Researcher: A tryptophan in a surface loop marks this site on a bacterial LCCL domain-containing protein. What does a helical minibinder of 74 residues need there?

The target sequence is: MPPWELTAVPYRDRVGETVEIECPPDGEPTTIWGTGTYTDDSSICTAAVHAGLITLEDGGDVSIEVTEGEESYEGSEANGITSTDYGAWDGSFVFTDEP

The starting binder is: QKYKMSEAEKEKFSEEAQEIVEKYMNAMNEAGADLTAQYKALHKGVKELLEKGLPEAAKPLRELASEVELRLAQ

Predicted complex (target, then binder):
Amino acid sequence: MPPWELTAVPYRDRVGETVEIECPPDGEPTTIWGTGTYTDDSSICTAAVHAGLITLEDGGDVSIEVTEGEESYEGSEANGITSTDYGAWDGSFVFTDEP
Amino acid sequence: QKYKMSEAEKEKFSEEAQEIVEKYMNAMNEAGADLTAQYKALHKGVKELLEKGLPEAAKPLRELASEVELRLAQ
């Protein structure tokens, strides 16, 4: 799996756990859904750019917590990335990194 | 394995959305056992649906892509 295509779906059964992800520099963004809380089929590295933790050019290491699915997700545009609104999805993640 | 839209999905989606979902399910099927090619085809369909303003119709492609990603992780 290319690093910028990796989602949290493989970790869906590990709710409450923290996973560290390495995002290489010069990333190619892909689809994400949500703001703050993302569907677990969102690109982790792309969501990290949307959240302001890394850039596409620099990449970086990020840490997520696996959370339960939500009944809705609010999209937004941030940091050059568009995240899409959605309804119910079976799994989520949030970032545990803070500036 | 053969993947196609359910009758409920056909009834729910616009004709344009149905054509796109079917196109990329067919592309996934043509990839055979190549999980990486399956994943790529499904995500291309998701991106096309989003570009056309049809995000709700992406659900069946997203669910299949999630299953493929799980198999790639195993």

Modeller: That tryptophan is target Trp33. Binder helices 3 and 4 lie across it and a largely loop-built surface that includes Tyr86, Trp89 and the target's N-terminal stretch. Every structure and binding outcome here is computed rather than measured. Each round is compared with the parent sequence, meaning the best design so far.

Researcher: Does the binder replacement H43K help, hurt or stay neutral?

Modeller: It is predicted to be neutral. His43, in helix 3, only grazes target Thr30 and Thr31. The flexible lysine hydrogen-bonds to the backbone of target Asp41, but binder Arg62 loses its hydrogen bond to target Thr39. The gain and loss may cancel, and the parent stays.

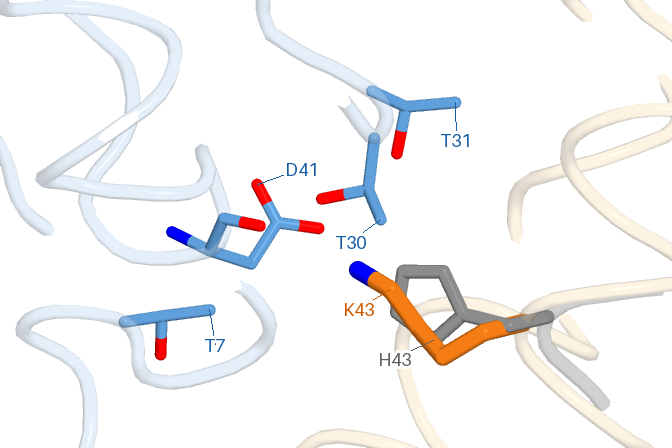
H43K near target Thr7, Thr30, Thr31 and Asp41, with the old side chain gray, the new one orange and target residues blue. The close-ups each come from a single predicted structure, whose polar contacts are dashed; a bond that most other predictions lack is treated as absent in the text.

Researcher: Would L50I bind better or worse than the parent sequence?

Modeller: Better, by prediction. Leu50, in helix 3, rests against target Thr31 and Trp33, while isoleucine keeps only Trp33. Its branch nearer the backbone may fit the indole ring more snugly, though the contacts alone don't explain the gain. L50I is carried forward.

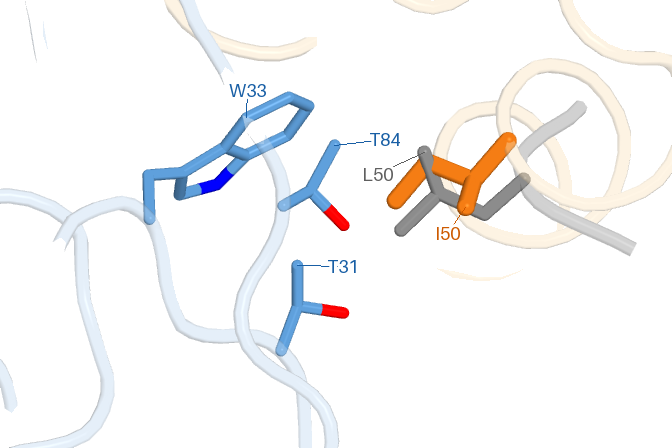
L50I with target Thr31, Trp33 and Thr84.

Researcher: What is the binding consequence of H43K together with A58S?

Modeller: Enhanced binding is predicted. Lys43 now hydrogen-bonds to target Thr31. In helix 4, Ala58 hardly reaches target Trp33, whereas the slightly larger serine sits against it. Binder Lys47 and Ile50 also settle onto Thr31, although binder Glu63 comes near the like-charged target Asp90.

Closer seating around Thr31 and Trp33 may explain the gain. H43K alone was neutral, but on a different parent, so neither replacement can take sole credit. Both join the parent sequence.

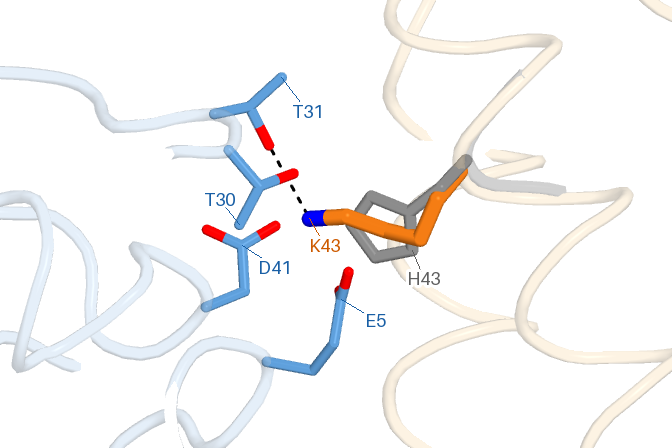
H43K with target Glu5, Thr30, Thr31 and Asp41.

Researcher: How does A73N rate?

Modeller: Neutral in the prediction. Ala73, at the end of helix 4, has no consistent target contact in this parent. Asparagine merely brushes target Met1, Leu6 and Pro10, while binder Ile50 loses Thr31. The position seems too peripheral for an amide to add much, and alanine stays.

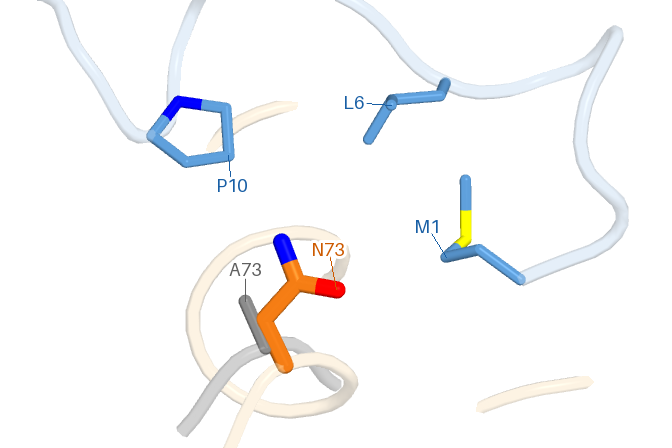
A73N with target Met1, Leu6 and Pro10.

Researcher: Is a variant with K47Y and K59Y better or worse than the parent?

Modeller: It is predicted to bind worse. Lys47, in helix 3, lies against target Thr31. Tyrosine there contacts Thr30 and Thr31 and hydrogen-bonds to the backbone of Pro29 and Thr31. In helix 4, Lys59 skims target Tyr86 and Trp89, while Tyr59 leans on Trp89. Binder Glu63 also leaves its unfavorable proximity to target Asp90.

These changes look helpful, so they don't account for the decline, and neither replacement can be singled out. Both are dropped.

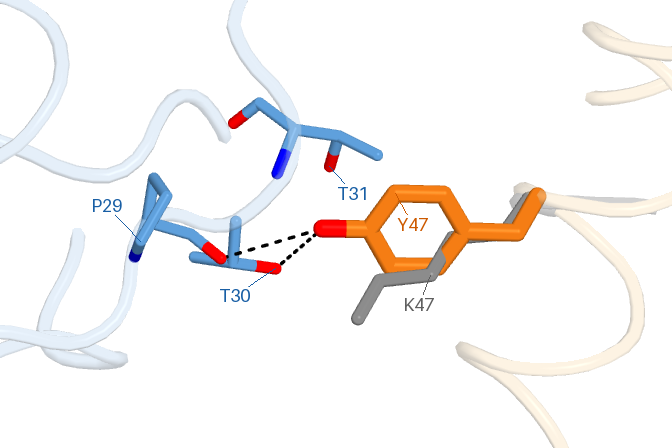
K47Y with target Pro29, Thr30 and Thr31.

Researcher: What do Y39Q and K59W together do to binding?

Modeller: They reduce predicted binding. Binder Tyr39, in helix 3, covers target Met1 and Glu5 and hydrogen-bonds to the Glu5 backbone. Glutamine keeps only a faint touch on both. Trp59, like the lysine, scarcely meets target Tyr86 and Trp89.

Binder Glu56 gains a backbone hydrogen bond to Tyr86, but Lys43, Lys47 and Ile50 all let go of target Thr31. Losing the tyrosine ring may loosen helix 3, though the tryptophan could contribute too. The parent stands.

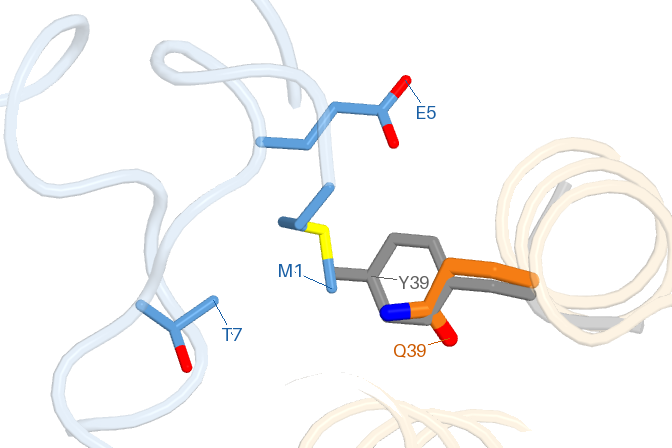
Y39Q with target Met1, Glu5 and Thr7.

Researcher: Does E56M help or hurt?

Modeller: Neither, as modelled. In this parent, Glu56 of helix 4 only grazes target Tyr86, and methionine does the same. A more hydrophobic side chain probably offers little when it stays so loosely engaged. Glutamate is retained.

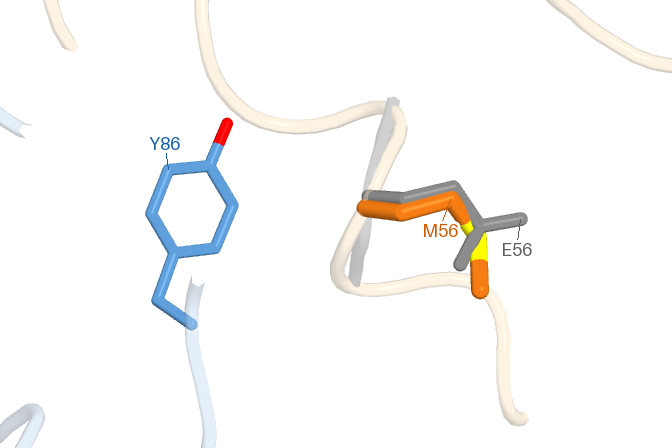
E56M with target Tyr86.

Researcher: How would P55E compare with the parent sequence?

Modeller: Predicted binding is about the same. Pro55, early in helix 4, sits against target Trp33 and Thr84. Glutamate keeps both contacts, perhaps through its methylene groups, and binder Lys59 moves onto target Trp89. The proline ring appears dispensable, but the replacement earns no place.

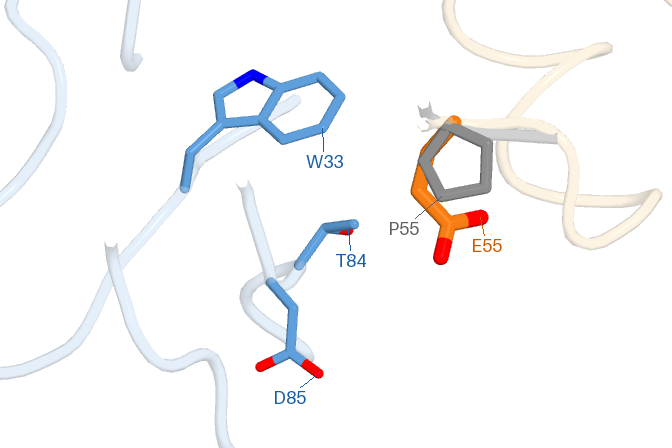
P55E with target Trp33, Thr84 and Asp85.

Researcher: What follows for binding from E63T?

Modeller: Predicted binding is unaltered. Glu63, in helix 4, lies against target Trp89 with its negative charge near Asp90. The shorter threonine removes that pairing but mostly withdraws from Trp89. This could be an even trade, or both interactions could be minor. The parent is unchanged.

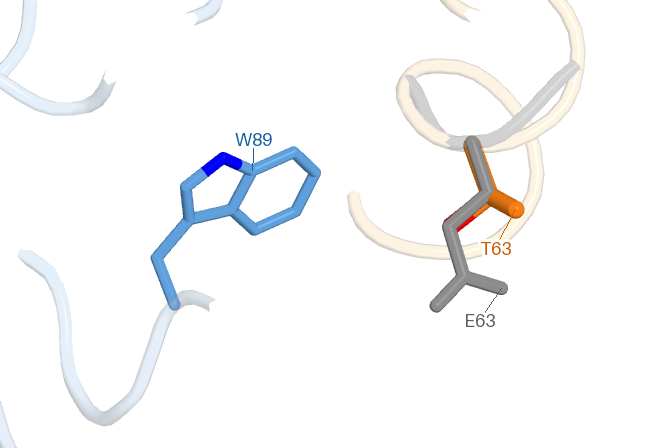
E63T with target Trp89.

Researcher: How do K47N and R62I rate as a pair?

Modeller: They hurt predicted binding severely. In the parent, Lys47 rests on target Thr31. Arg62, in helix 4, nestles among target Trp33, Tyr86 and Trp89, hydrogen-bonds to Thr39 and forms a salt bridge with Asp41.

The variant cannot be placed reliably on the target, so its contacts are unknown. Isoleucine lacks arginine's reach and charge, making it the likelier cause, but this pair doesn't isolate it. Neither is kept.

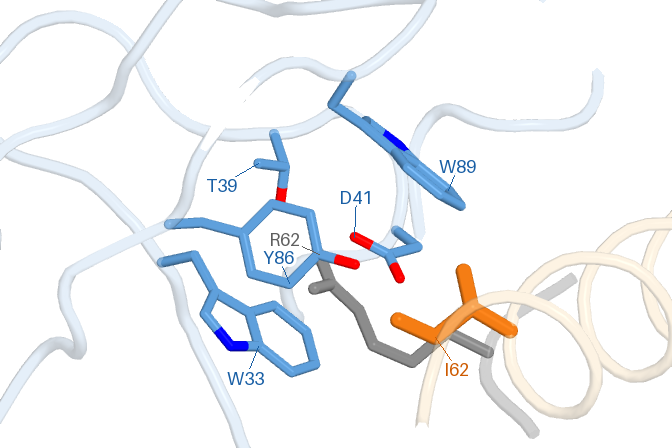
R62I with target Trp33, Thr39, Asp41, Tyr86 and Trp89.

Researcher: Would E63I bind better or worse than the parent?

Modeller: Neither, according to the prediction. Isoleucine removes the charge near target Asp90 but, like threonine, makes only glancing contact with Trp89. Binder Lys59 settles against that ring instead. Extra hydrophobicity at position 63 seems to buy nothing, so Glu63 remains.

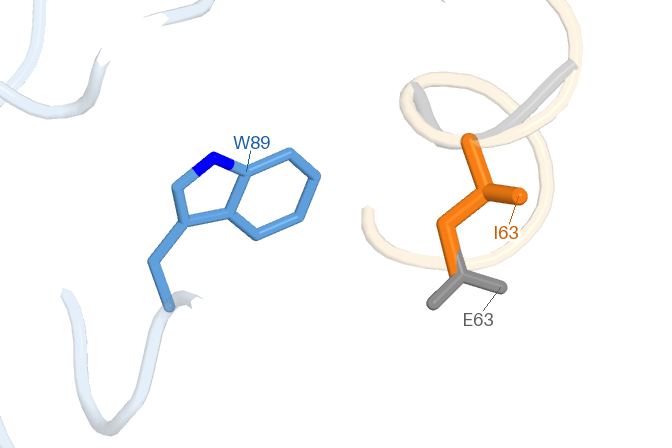
E63I with target Trp89.

Researcher: What is the effect of L70E on binding?

Modeller: The prediction shows no real change. Leu70, late in helix 4, contacts target Val9 and Pro10, while glutamate holds only Val9. Tolerating a charge beside these nonpolar residues suggests a partly exposed edge, where the carboxylate can stay in water. Leucine stays.

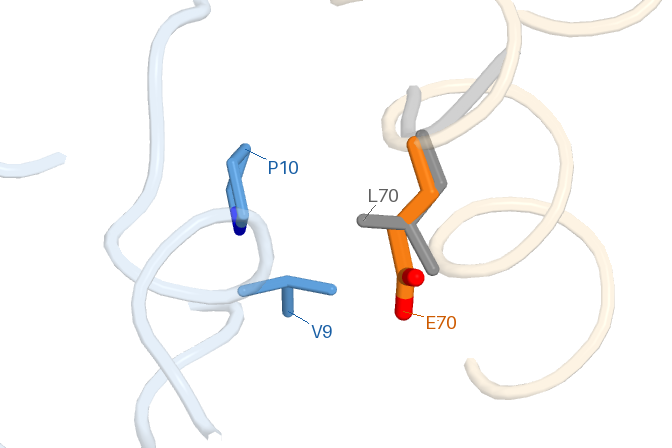
L70E with target Val9 and Pro10.

Researcher: Do R62L and E69Y together help, hurt or leave things level?

Modeller: They hurt badly in the prediction. Leucine cannot supply Arg62's hydrogen bond to target Thr39 or its salt bridge with Asp41. Glu69, also in helix 4, lies along target Met1, Thr7 and Pro10 and hydrogen-bonds to both the backbone and side chain of Thr7, an arrangement tyrosine is unlikely to copy.

No trustworthy binding geometry emerges for the variant. Either replacement could be responsible, and both are discarded.

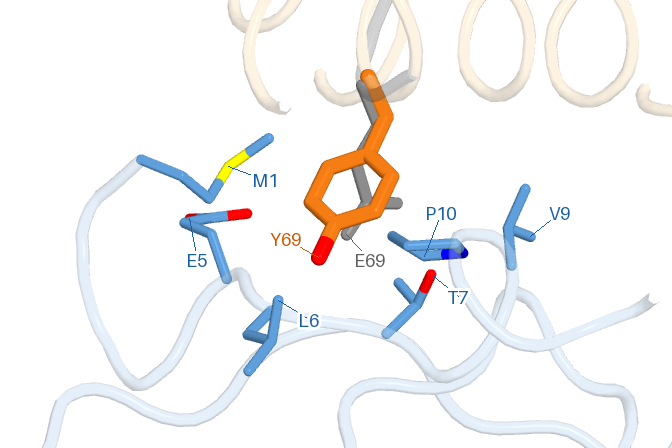
E69Y with target Met1, Glu5, Leu6, Thr7, Val9 and Pro10, shown with the variant laid onto the earlier design's pose.

Researcher: Is E63K better or worse than the parent sequence?

Modeller: About the same, by prediction. Lysine keeps the contact with target Trp89 and turns the like-charge pairing with Asp90 into a salt bridge. Binder Glu56 gains a backbone hydrogen bond to target Tyr86, and Lys59 meets Trp89.

Since threonine, isoleucine and lysine all match glutamate, position 63 probably contributes little, perhaps because water screens charges there. The parent is retained.

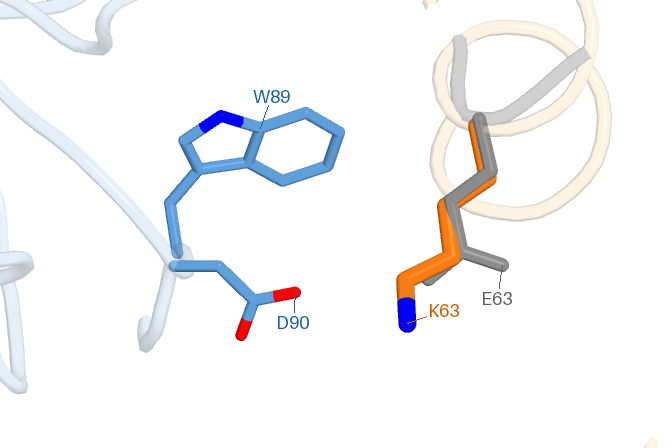
E63K with target Trp89 and Asp90.

Researcher: What does R62H mean for binding?

Modeller: Greatly reduced binding is predicted, and the variant's position on the target becomes uncertain. This replacement isolates Arg62. Histidine is shorter and mostly uncharged, so it probably cannot span target Trp33, Tyr86 and Trp89 while engaging Thr39 and Asp41. Losing arginine could therefore also explain both earlier pairs that replaced it. Arg62 stays.

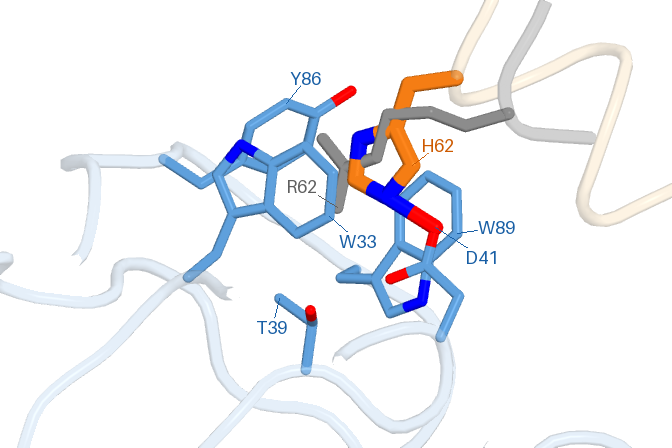
R62H with target Trp33, Thr39, Asp41, Tyr86 and Trp89.

Researcher: How does S66Y rate?

Modeller: It hurts predicted binding. Ser66, in helix 4, sits against target Val9. Tyrosine keeps that contact and reaches target Arg12, and binder Glu69 also meets Val9. However, binder Tyr39 no longer rests against target Glu5, and Lys43 and Lys47 lose target Thr31. The bulky ring may tilt the binder and lift helix 3. Serine is kept.

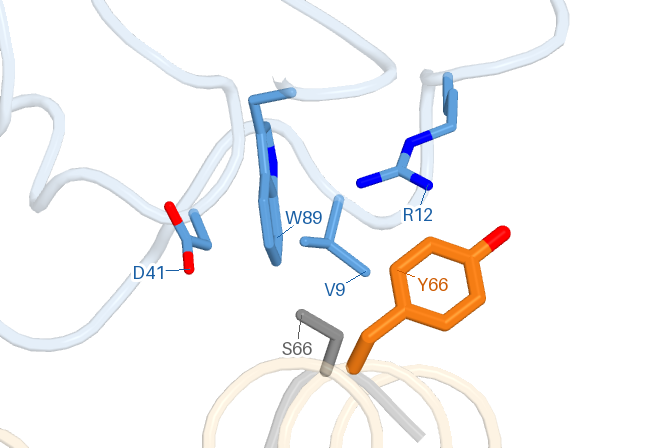
S66Y with target Val9, Arg12, Asp41 and Trp89.

Researcher: Which design is best overall?

Modeller: The one carrying L50I, H43K and A58S. Its interface is modelled with confidence, and it is predicted to bind far better than the starting design.

Its sequence is: QKYKMSEAEKEKFSEEAQEIVEKYMNAMNEAGADLTAQYKALKKGVKELIEKGLPEASKPLRELASEVELRLAQ

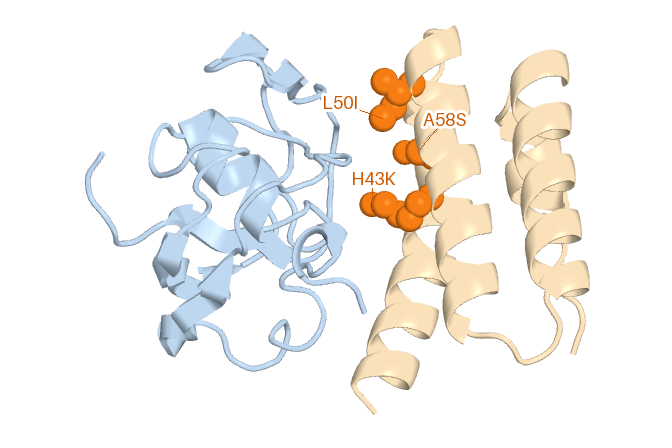
The whole final complex, with the target pale blue, the binder pale orange and side chains that differ from the start as orange spheres.

Researcher: What does this target want from a binder?

Modeller: Above all, the predictions favor arginine at binder position 62, long enough to lie among target Trp33, Tyr86 and Trp89 and positively charged to meet Asp41. Around Trp33 they favor compact side chains, with Ile50 and Ser58 alongside Val46 and Pro55. Binder Lys43 and Lys47 engage target Thr31, while the ring of Tyr39 and the carboxylate of Glu69 hold the target's N-terminal stretch. Support for Ser58 and these last four comes from contacts and paired replacements, so it is less certain.

Binder positions 55, 56, 63, 70 and 73 tolerate the replacements tried without predicted gain. The predictions argue against replacing Arg62, against a bulky ring at 66 and, more tentatively, against aromatics at 47 and 59. New contacts appear to be worth little if they come at the cost of helix 3's seat on the target.